Binding a helical patch on an LprI-like protein

How can a small protein grip a surface that mixes acidic side chains, histidine rings and greasy leucine and methionine, each with its own chemical preferences? That is the problem posed by our target, a lysozyme inhibitor LprI-like N-terminal domain-containing protein from Burkholderiales.

Target sequence: MRGIGFLCGGLLVLTCFGQAQAAIEVKTPPICLSQPRSADCAAQTRRALNERMTHLYHLELQKVMGTYTERRLDHAQNLWRRWANAECEFRNGPPDWPNAAWSTRQDDCLSGMIRRRIAQLDGFLHCSGATCPPK

Starting 80-residue minibinder: SEREELFMRLVRAGKALLYYYDMLRSKSEEEAAGNEKQYDFFRSAFKSYYRELRGDEGFYEKLRRHVSEEGIAILKELAR

Predicted structure:
Amino acid sequence: MRGIGFLCGGLLVLTCFGQAQAAIEVKTPPICLSQPRSADCAAQTRRALNERMTHLYHLELQKVMGTYTERRLDHAQNLWRRWANAECEFRNGPPDWPNAAWSTRQDDCLSGMIRRRIAQLDGFLHCSGATCPPK
Amino acid sequence: SEREELFMRLVRAGKALLYYYDMLRSKSEEEAAGNEKQYDFFRSAFKSYYRELRGDEGFYEKLRRHVSEEGIAILKELAR
Repeated sequence: MRGIGFLCGGLLVLTCFGQAQAAIEVKTPPICLSQPRSADCAAQTRRALNERMTHLYHLELQKVMGTYTERRLDHAQNLWRRWANAECEFRNGPPDWPNAAWSTRQDDCLSGMIRRRIAQLDGFLHCSGATCPPK
Repeated sequence: SEREELFMRLVRAGKALLYYYDMLRSKSEEEAAGNEKQYDFFRSAFKSYYRELRGDEGFYEKLRRHVSEEGIAILKELAR
């Protein structure tokens, strides 16, 4: 199919469908299956997402190590982490002790931020063309 | 300066190496599968930078600003 839409069946359908399903996937922590609203589920979810993001960052670092882009990638990631923490602190306000609800809101907010960053980093790794980050 | 840039490359390689070292020791072989290539890459890069920089005045004092004492001990062993 040279067009889009109706003949998004053959190869183009597989490409469209595959890209949507293969985007970003992090394994659900076991505690979330039994206690999906628990503070432990929220904390483990954020940690699992942070591990995935850190791995993707290192994959990009490996590609650009020794080049001009290495320092820029490192700087961008450090600024992103500071921004994400500050944004979630802004949204959720100060901690409420002994109330654990704040930490759950914070973990959920950070998880959302990390999911979006994972998509960006994954896109850089699978990027082709002139608009990709230089090496 | 070029020397400061080289030092920060060492720091980034060292932090990546510590990440994969911890992953390979704490995860099952199936969960860690495929990450051995990244471990090997960053270990090789770190060893090269470390060999060049470890004799510099104040090297470990500067490194402590970026890596914990436990992390430094591991890096020294992995660079042997």

All structures here are predicted, and every verdict on binding is computed from them rather than measured. Each step makes a substitution in the binder and compares it with the baseline, the best design so far.

Step 1. Binder Ala16 rests against target His58. Before Ala16 to Gly goes on the order sheet, would you expect it to hurt binding?

Result: Yes, predicted binding suffers badly. Glycine hardly reaches His58; losing the methyl group probably costs packing and may loosen the helix.

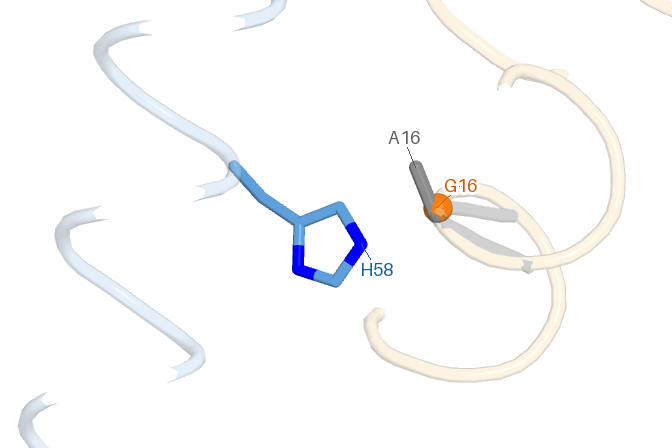
Ala16 to Gly, overlaid near target His58, with the old residue gray, the new orange and the target blue. Each close-up shows one of several predicted models, with close polar atoms joined by dashes; a bond that most other predictions lack is treated as absent in the text.

Step 2. Binder Arg12 lies against target Leu61 and forms salt bridges with Glu70 and Asp74. Which tag fits Arg12 to Asn: better, worse or tie?

Result: Worse, by a wide computed margin. Asparagine keeps Leu61 and hydrogen-bonds to Glu70, while binder Glu5 and Met8 gain contact with target Arg71. These apparently cannot replace the salt bridges.

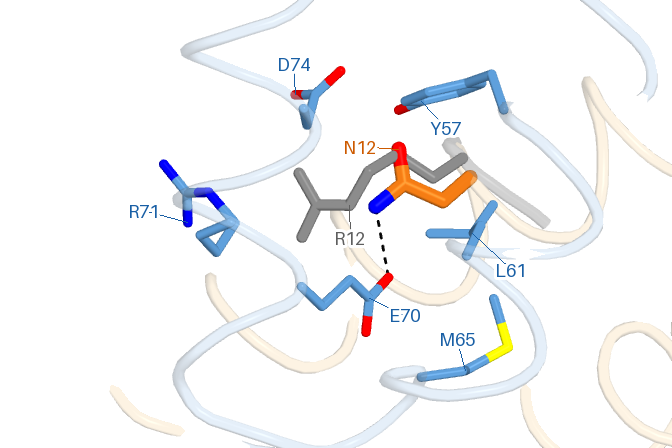
Arg12 to Asn near target Leu61, Glu70, Arg71 and Asp74.

Step 3. Binder Tyr19 nestles against target Thr54, His55 and His58 and hydrogen-bonds to the Glu51 backbone. Would Tyr19 to Asn compromise the binder's hold?

Result: Yes, severely, in the prediction. No reliable bound arrangement emerges. Asparagine is probably too small to span those residues.

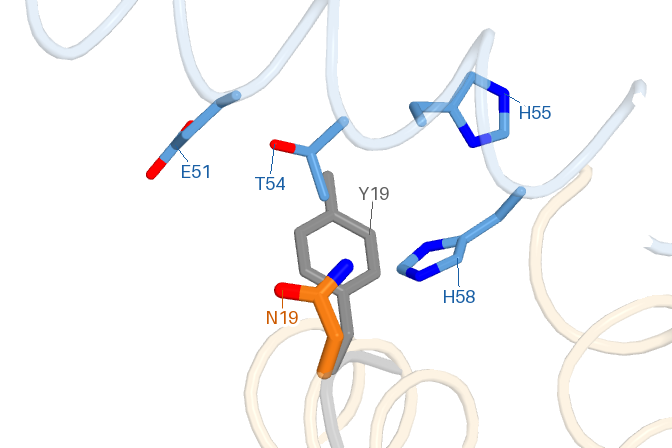
Tyr19 to Asn on the baseline pose, with target Glu51, Thr54, His55 and His58.

Step 4. Binder Glu5 only grazes target Arg71. Is the binder worse than the baseline after Glu5 to Ile?

Result: No, it is predicted to bind better, and Ile5 joins the baseline. Isoleucine makes no lasting target contact, so the contacts do not explain the gain.

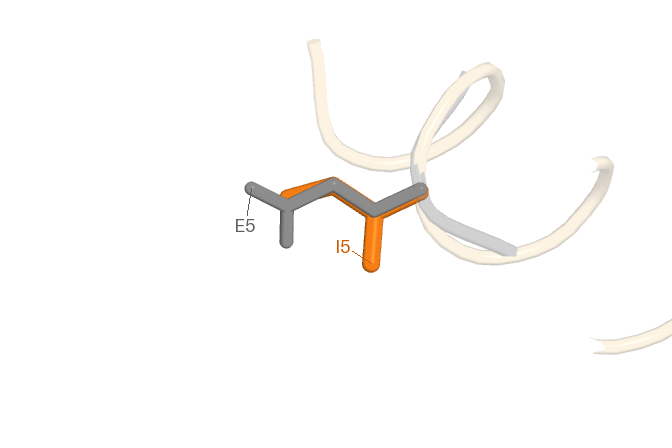
Glu5 to Ile, overlaid, with no target residue near enough to draw.

Step 5. Ala16 to Arg alters the binder residue resting on target His58. Does this variant bind less or more avidly than the baseline?

Result: Far less avidly, by prediction, with no dependable placement. Since glycine also fares poorly, this spot seems to need some packing but offer little room.

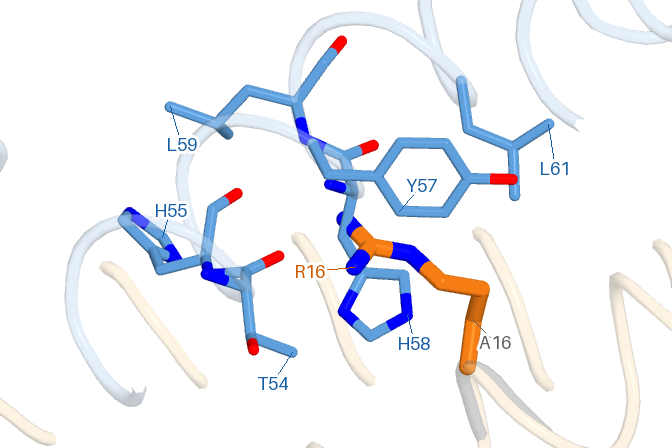
Ala16 to Arg on the baseline pose, with target Thr54, His58 and Leu61.

Step 6. Binder Arg9 touches target Gly66 and Glu70, hydrogen-bonding to the former's backbone and pairing with the latter's charge. Before we order Arg9 to Lys, does it hurt binding?

Result: Yes, modelled binding suffers greatly. Lysine keeps the salt bridge but loses the packing and hydrogen bond, suggesting that arginine's broad guanidinium group supplies more than charge.

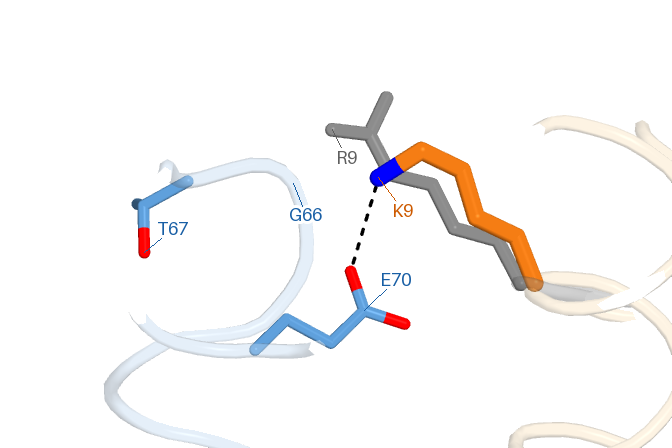
Arg9 to Lys near target Gly66, Thr67 and Glu70.

Step 7. Binder Phe41, on the second helix, covers target Gln62 and Met65. How would you tag Phe41 to Gln: better, worse or tie?

Result: Much worse in the calculation, which cannot settle on a complex. A polar amide is probably a poor partner for methionine.

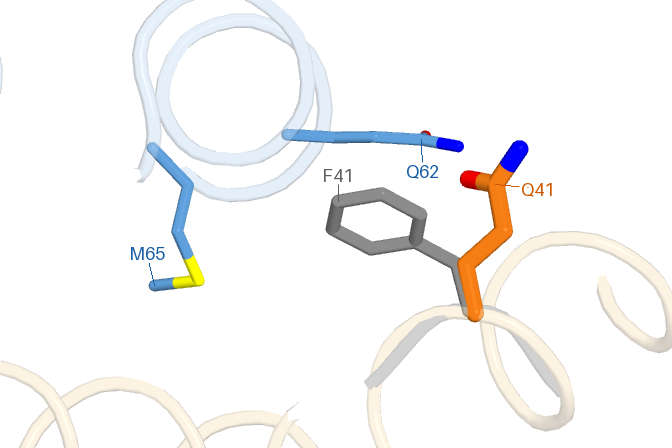
Phe41 to Gln on the baseline pose, with target Gln62 and Met65.

Step 8. Phe41 to Ser replaces the same binder ring over target Gln62 and Met65. Is it likely to compromise the hold?

Result: Yes, the expected hold is far weaker, and the binder's position is uncertain. Small, polar serine presumably leaves Met65 poorly covered.

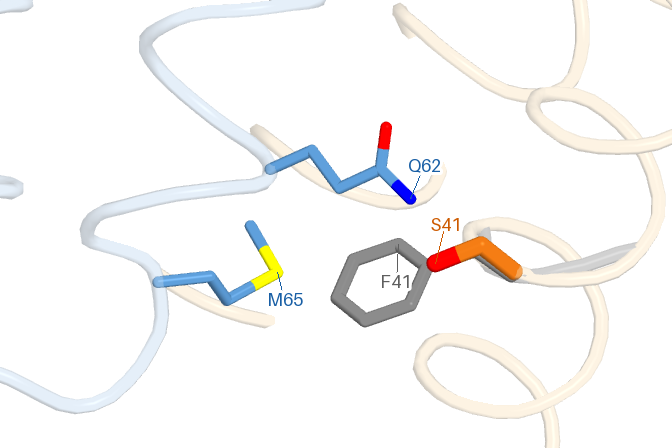
Phe41 to Ser on the baseline pose, with target Gln62 and Met65.

Step 9. Binder Gln38 leans on target Leu59. Does Gln38 to Trp make a worse binder than the baseline?

Result: Yes, it is predicted to bind far worse. No trustworthy complex forms, perhaps because the bulky indole cannot fit between the helices.

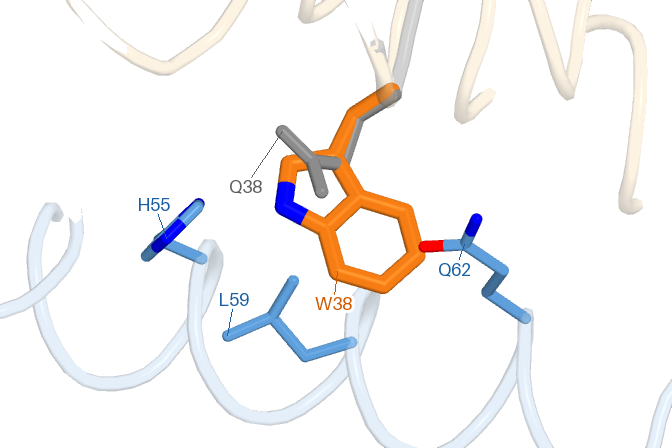
Gln38 to Trp on the baseline pose, with target His55, Leu59 and Gln62.

Step 10. Binder Tyr20 contacts target His55 and His58, hydrogen-bonding to His55. Would you say Tyr20 to His binds less or more avidly?

Result: Less avidly, as modelled. Histidine touches and hydrogen-bonds to His58, but both it and binder Tyr19 lose His55. The shorter ring seemingly cannot serve both target histidines.

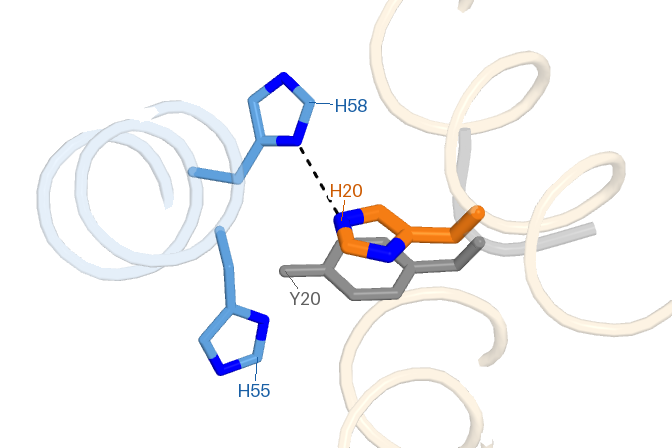
Tyr20 to His near target His55 and His58.

Step 11. Phe41 to Met changes the binder's contact with target Gln62 and Met65. If we order it, should we expect binding to suffer?

Result: Yes, predicted binding drops sharply, with no convincing docked arrangement. Taken with glutamine and serine, this suggests that the ring's shape matters as well as its greasiness.

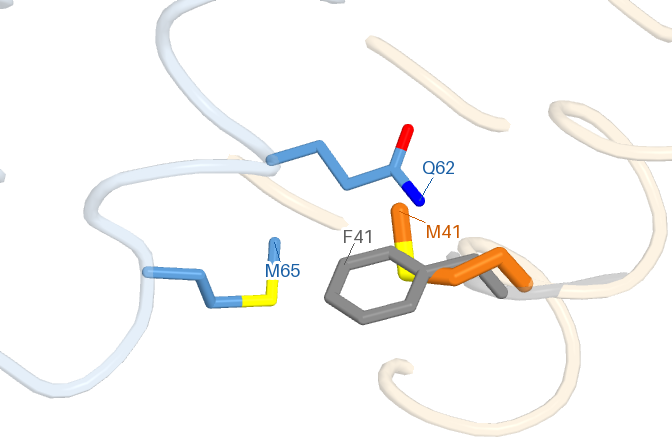
Phe41 to Met near target Gln62 and Met65.

Step 12. Binder Asn35, on the second helix, just brushes target His55. Is Asn35 to Tyr better, worse or a tie?

Result: Better, by prediction, so Tyr35 joins Ile5 in the baseline. Tyrosine settles against His55, its larger ring probably filling space that asparagine leaves open.

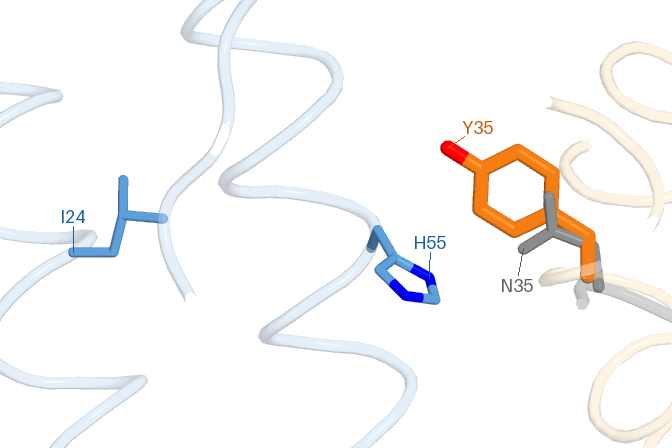
Asn35 to Tyr near target Ile24 and His55.

Step 13. Binder Lys27, in a loop, forms a salt bridge with target Glu51. Would Lys27 to Thr compromise the grip?

Result: Yes, the computed grip weakens greatly. Threonine finds no stable partner, and binder Met23 also loses Glu51. Lysine's reach and charge likely secure this edge.

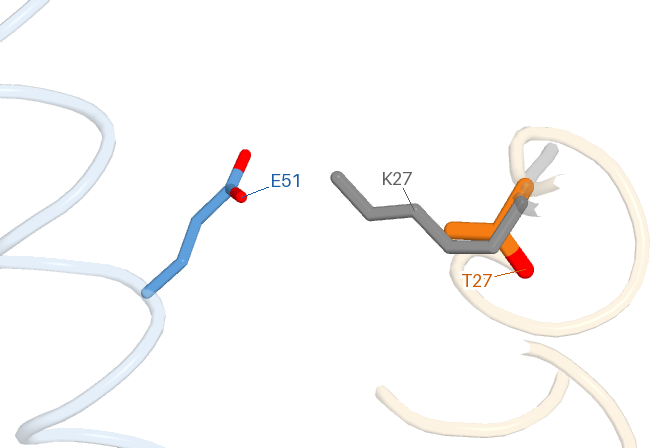
Lys27 to Thr near target Glu51.

Step 14. Binder Tyr19 links the target's Glu51 backbone with Thr54, His55 and His58. Is the binder worse after Tyr19 to His?

Result: Yes, far worse in the model, with no well-defined binding position. Like asparagine, histidine probably lacks the length to combine packing with the backbone hydrogen bond.

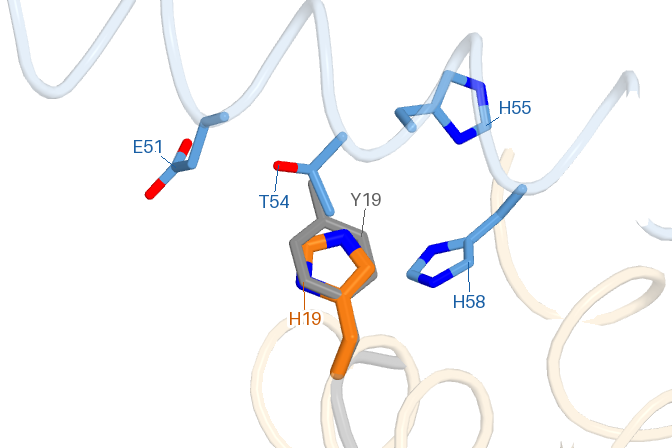
Tyr19 to His on the baseline pose, with target Glu51, Thr54, His55 and His58.

Step 15. Binder Arg12 touches target Leu61 and pairs with Glu70 and Asp74. Can you tell whether Arg12 to Trp binds less or more avidly?

Result: Much less avidly, says the prediction, which cannot place the binder reliably. Tryptophan, like asparagine, is uncharged, again pointing to the salt bridges.

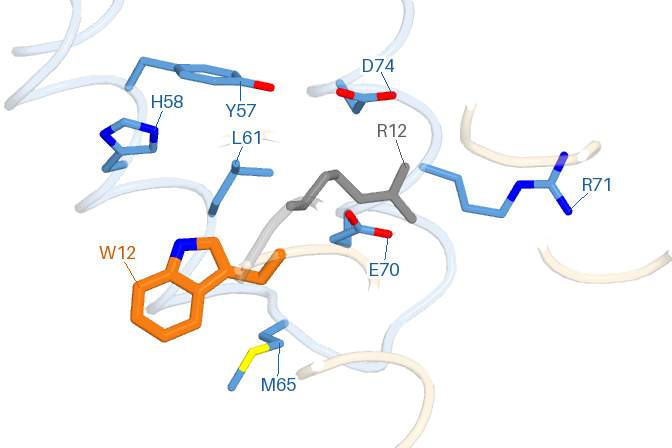
Arg12 to Trp near target Leu61, Glu70 and Asp74.

Step 16. Binder Tyr20 sits against target His55 and His58. Before Tyr20 to Leu is ordered, do you think it hurts binding?

Result: Yes, predicted binding suffers heavily. Leucine makes no persistent contact, and binder Tyr19 loses target His55 and its bond to Glu51. Binder Gln38 shifts its hydrogen bonding from target Gln62 to His55. Histidine's smaller penalty suggests that a hydrogen-bonding ring matters here.

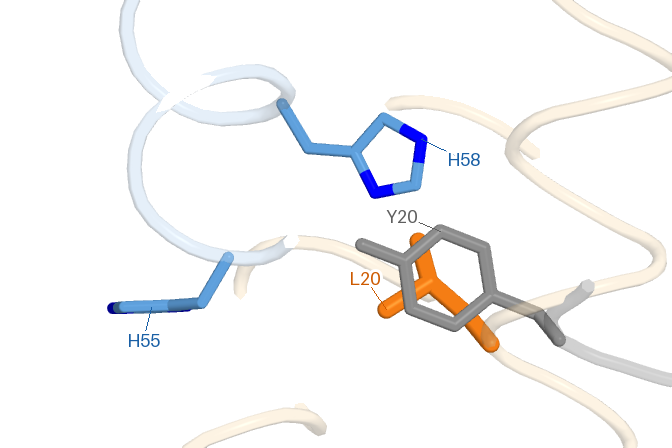
Tyr20 to Leu near target His55 and His58.

The best design of the series carries Glu5 to Ile and Asn35 to Tyr. It ranks far above the start in predicted binding, and its interface is modelled with confidence.

Final sequence: SEREILFMRLVRAGKALLYYYDMLRSKSEEEAAGYEKQYDFFRSAFKSYYRELRGDEGFYEKLRRHVSEEGIAILKELAR

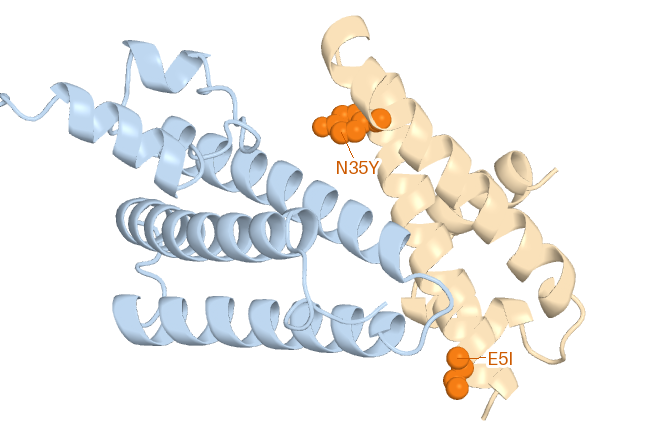
The final complex, with the target pale blue, the binder pale orange, and the substituted Ile5 and Tyr35 as orange spheres.

What does this target want? The predictions favor positive charge at both ends of the patch: binder Arg9 and Arg12 facing the acidic target Glu70 and Asp74 region, and binder Lys27 facing target Glu51. Between them, they favor tyrosines at binder positions 19, 20 and 35 around target His55, a compact alanine at 16 against target His58, and phenylalanine at 41 over target Gln62 and Met65. Isoleucine is preferred to glutamate at 5, for unclear reasons. Binder Ala13 and Phe42 also touch target Met65, and binder Glu31 pairs with the target's own Lys27, but no step tests these positions.

The predictions argue against removing the binder's salt bridges, shortening its interface aromatics, putting glycine at 16, or adding great bulk at 16 or 38. They disfavor even mild-looking swaps, such as lysine at 9 or methionine at 41, so shape appears to count alongside charge and greasiness.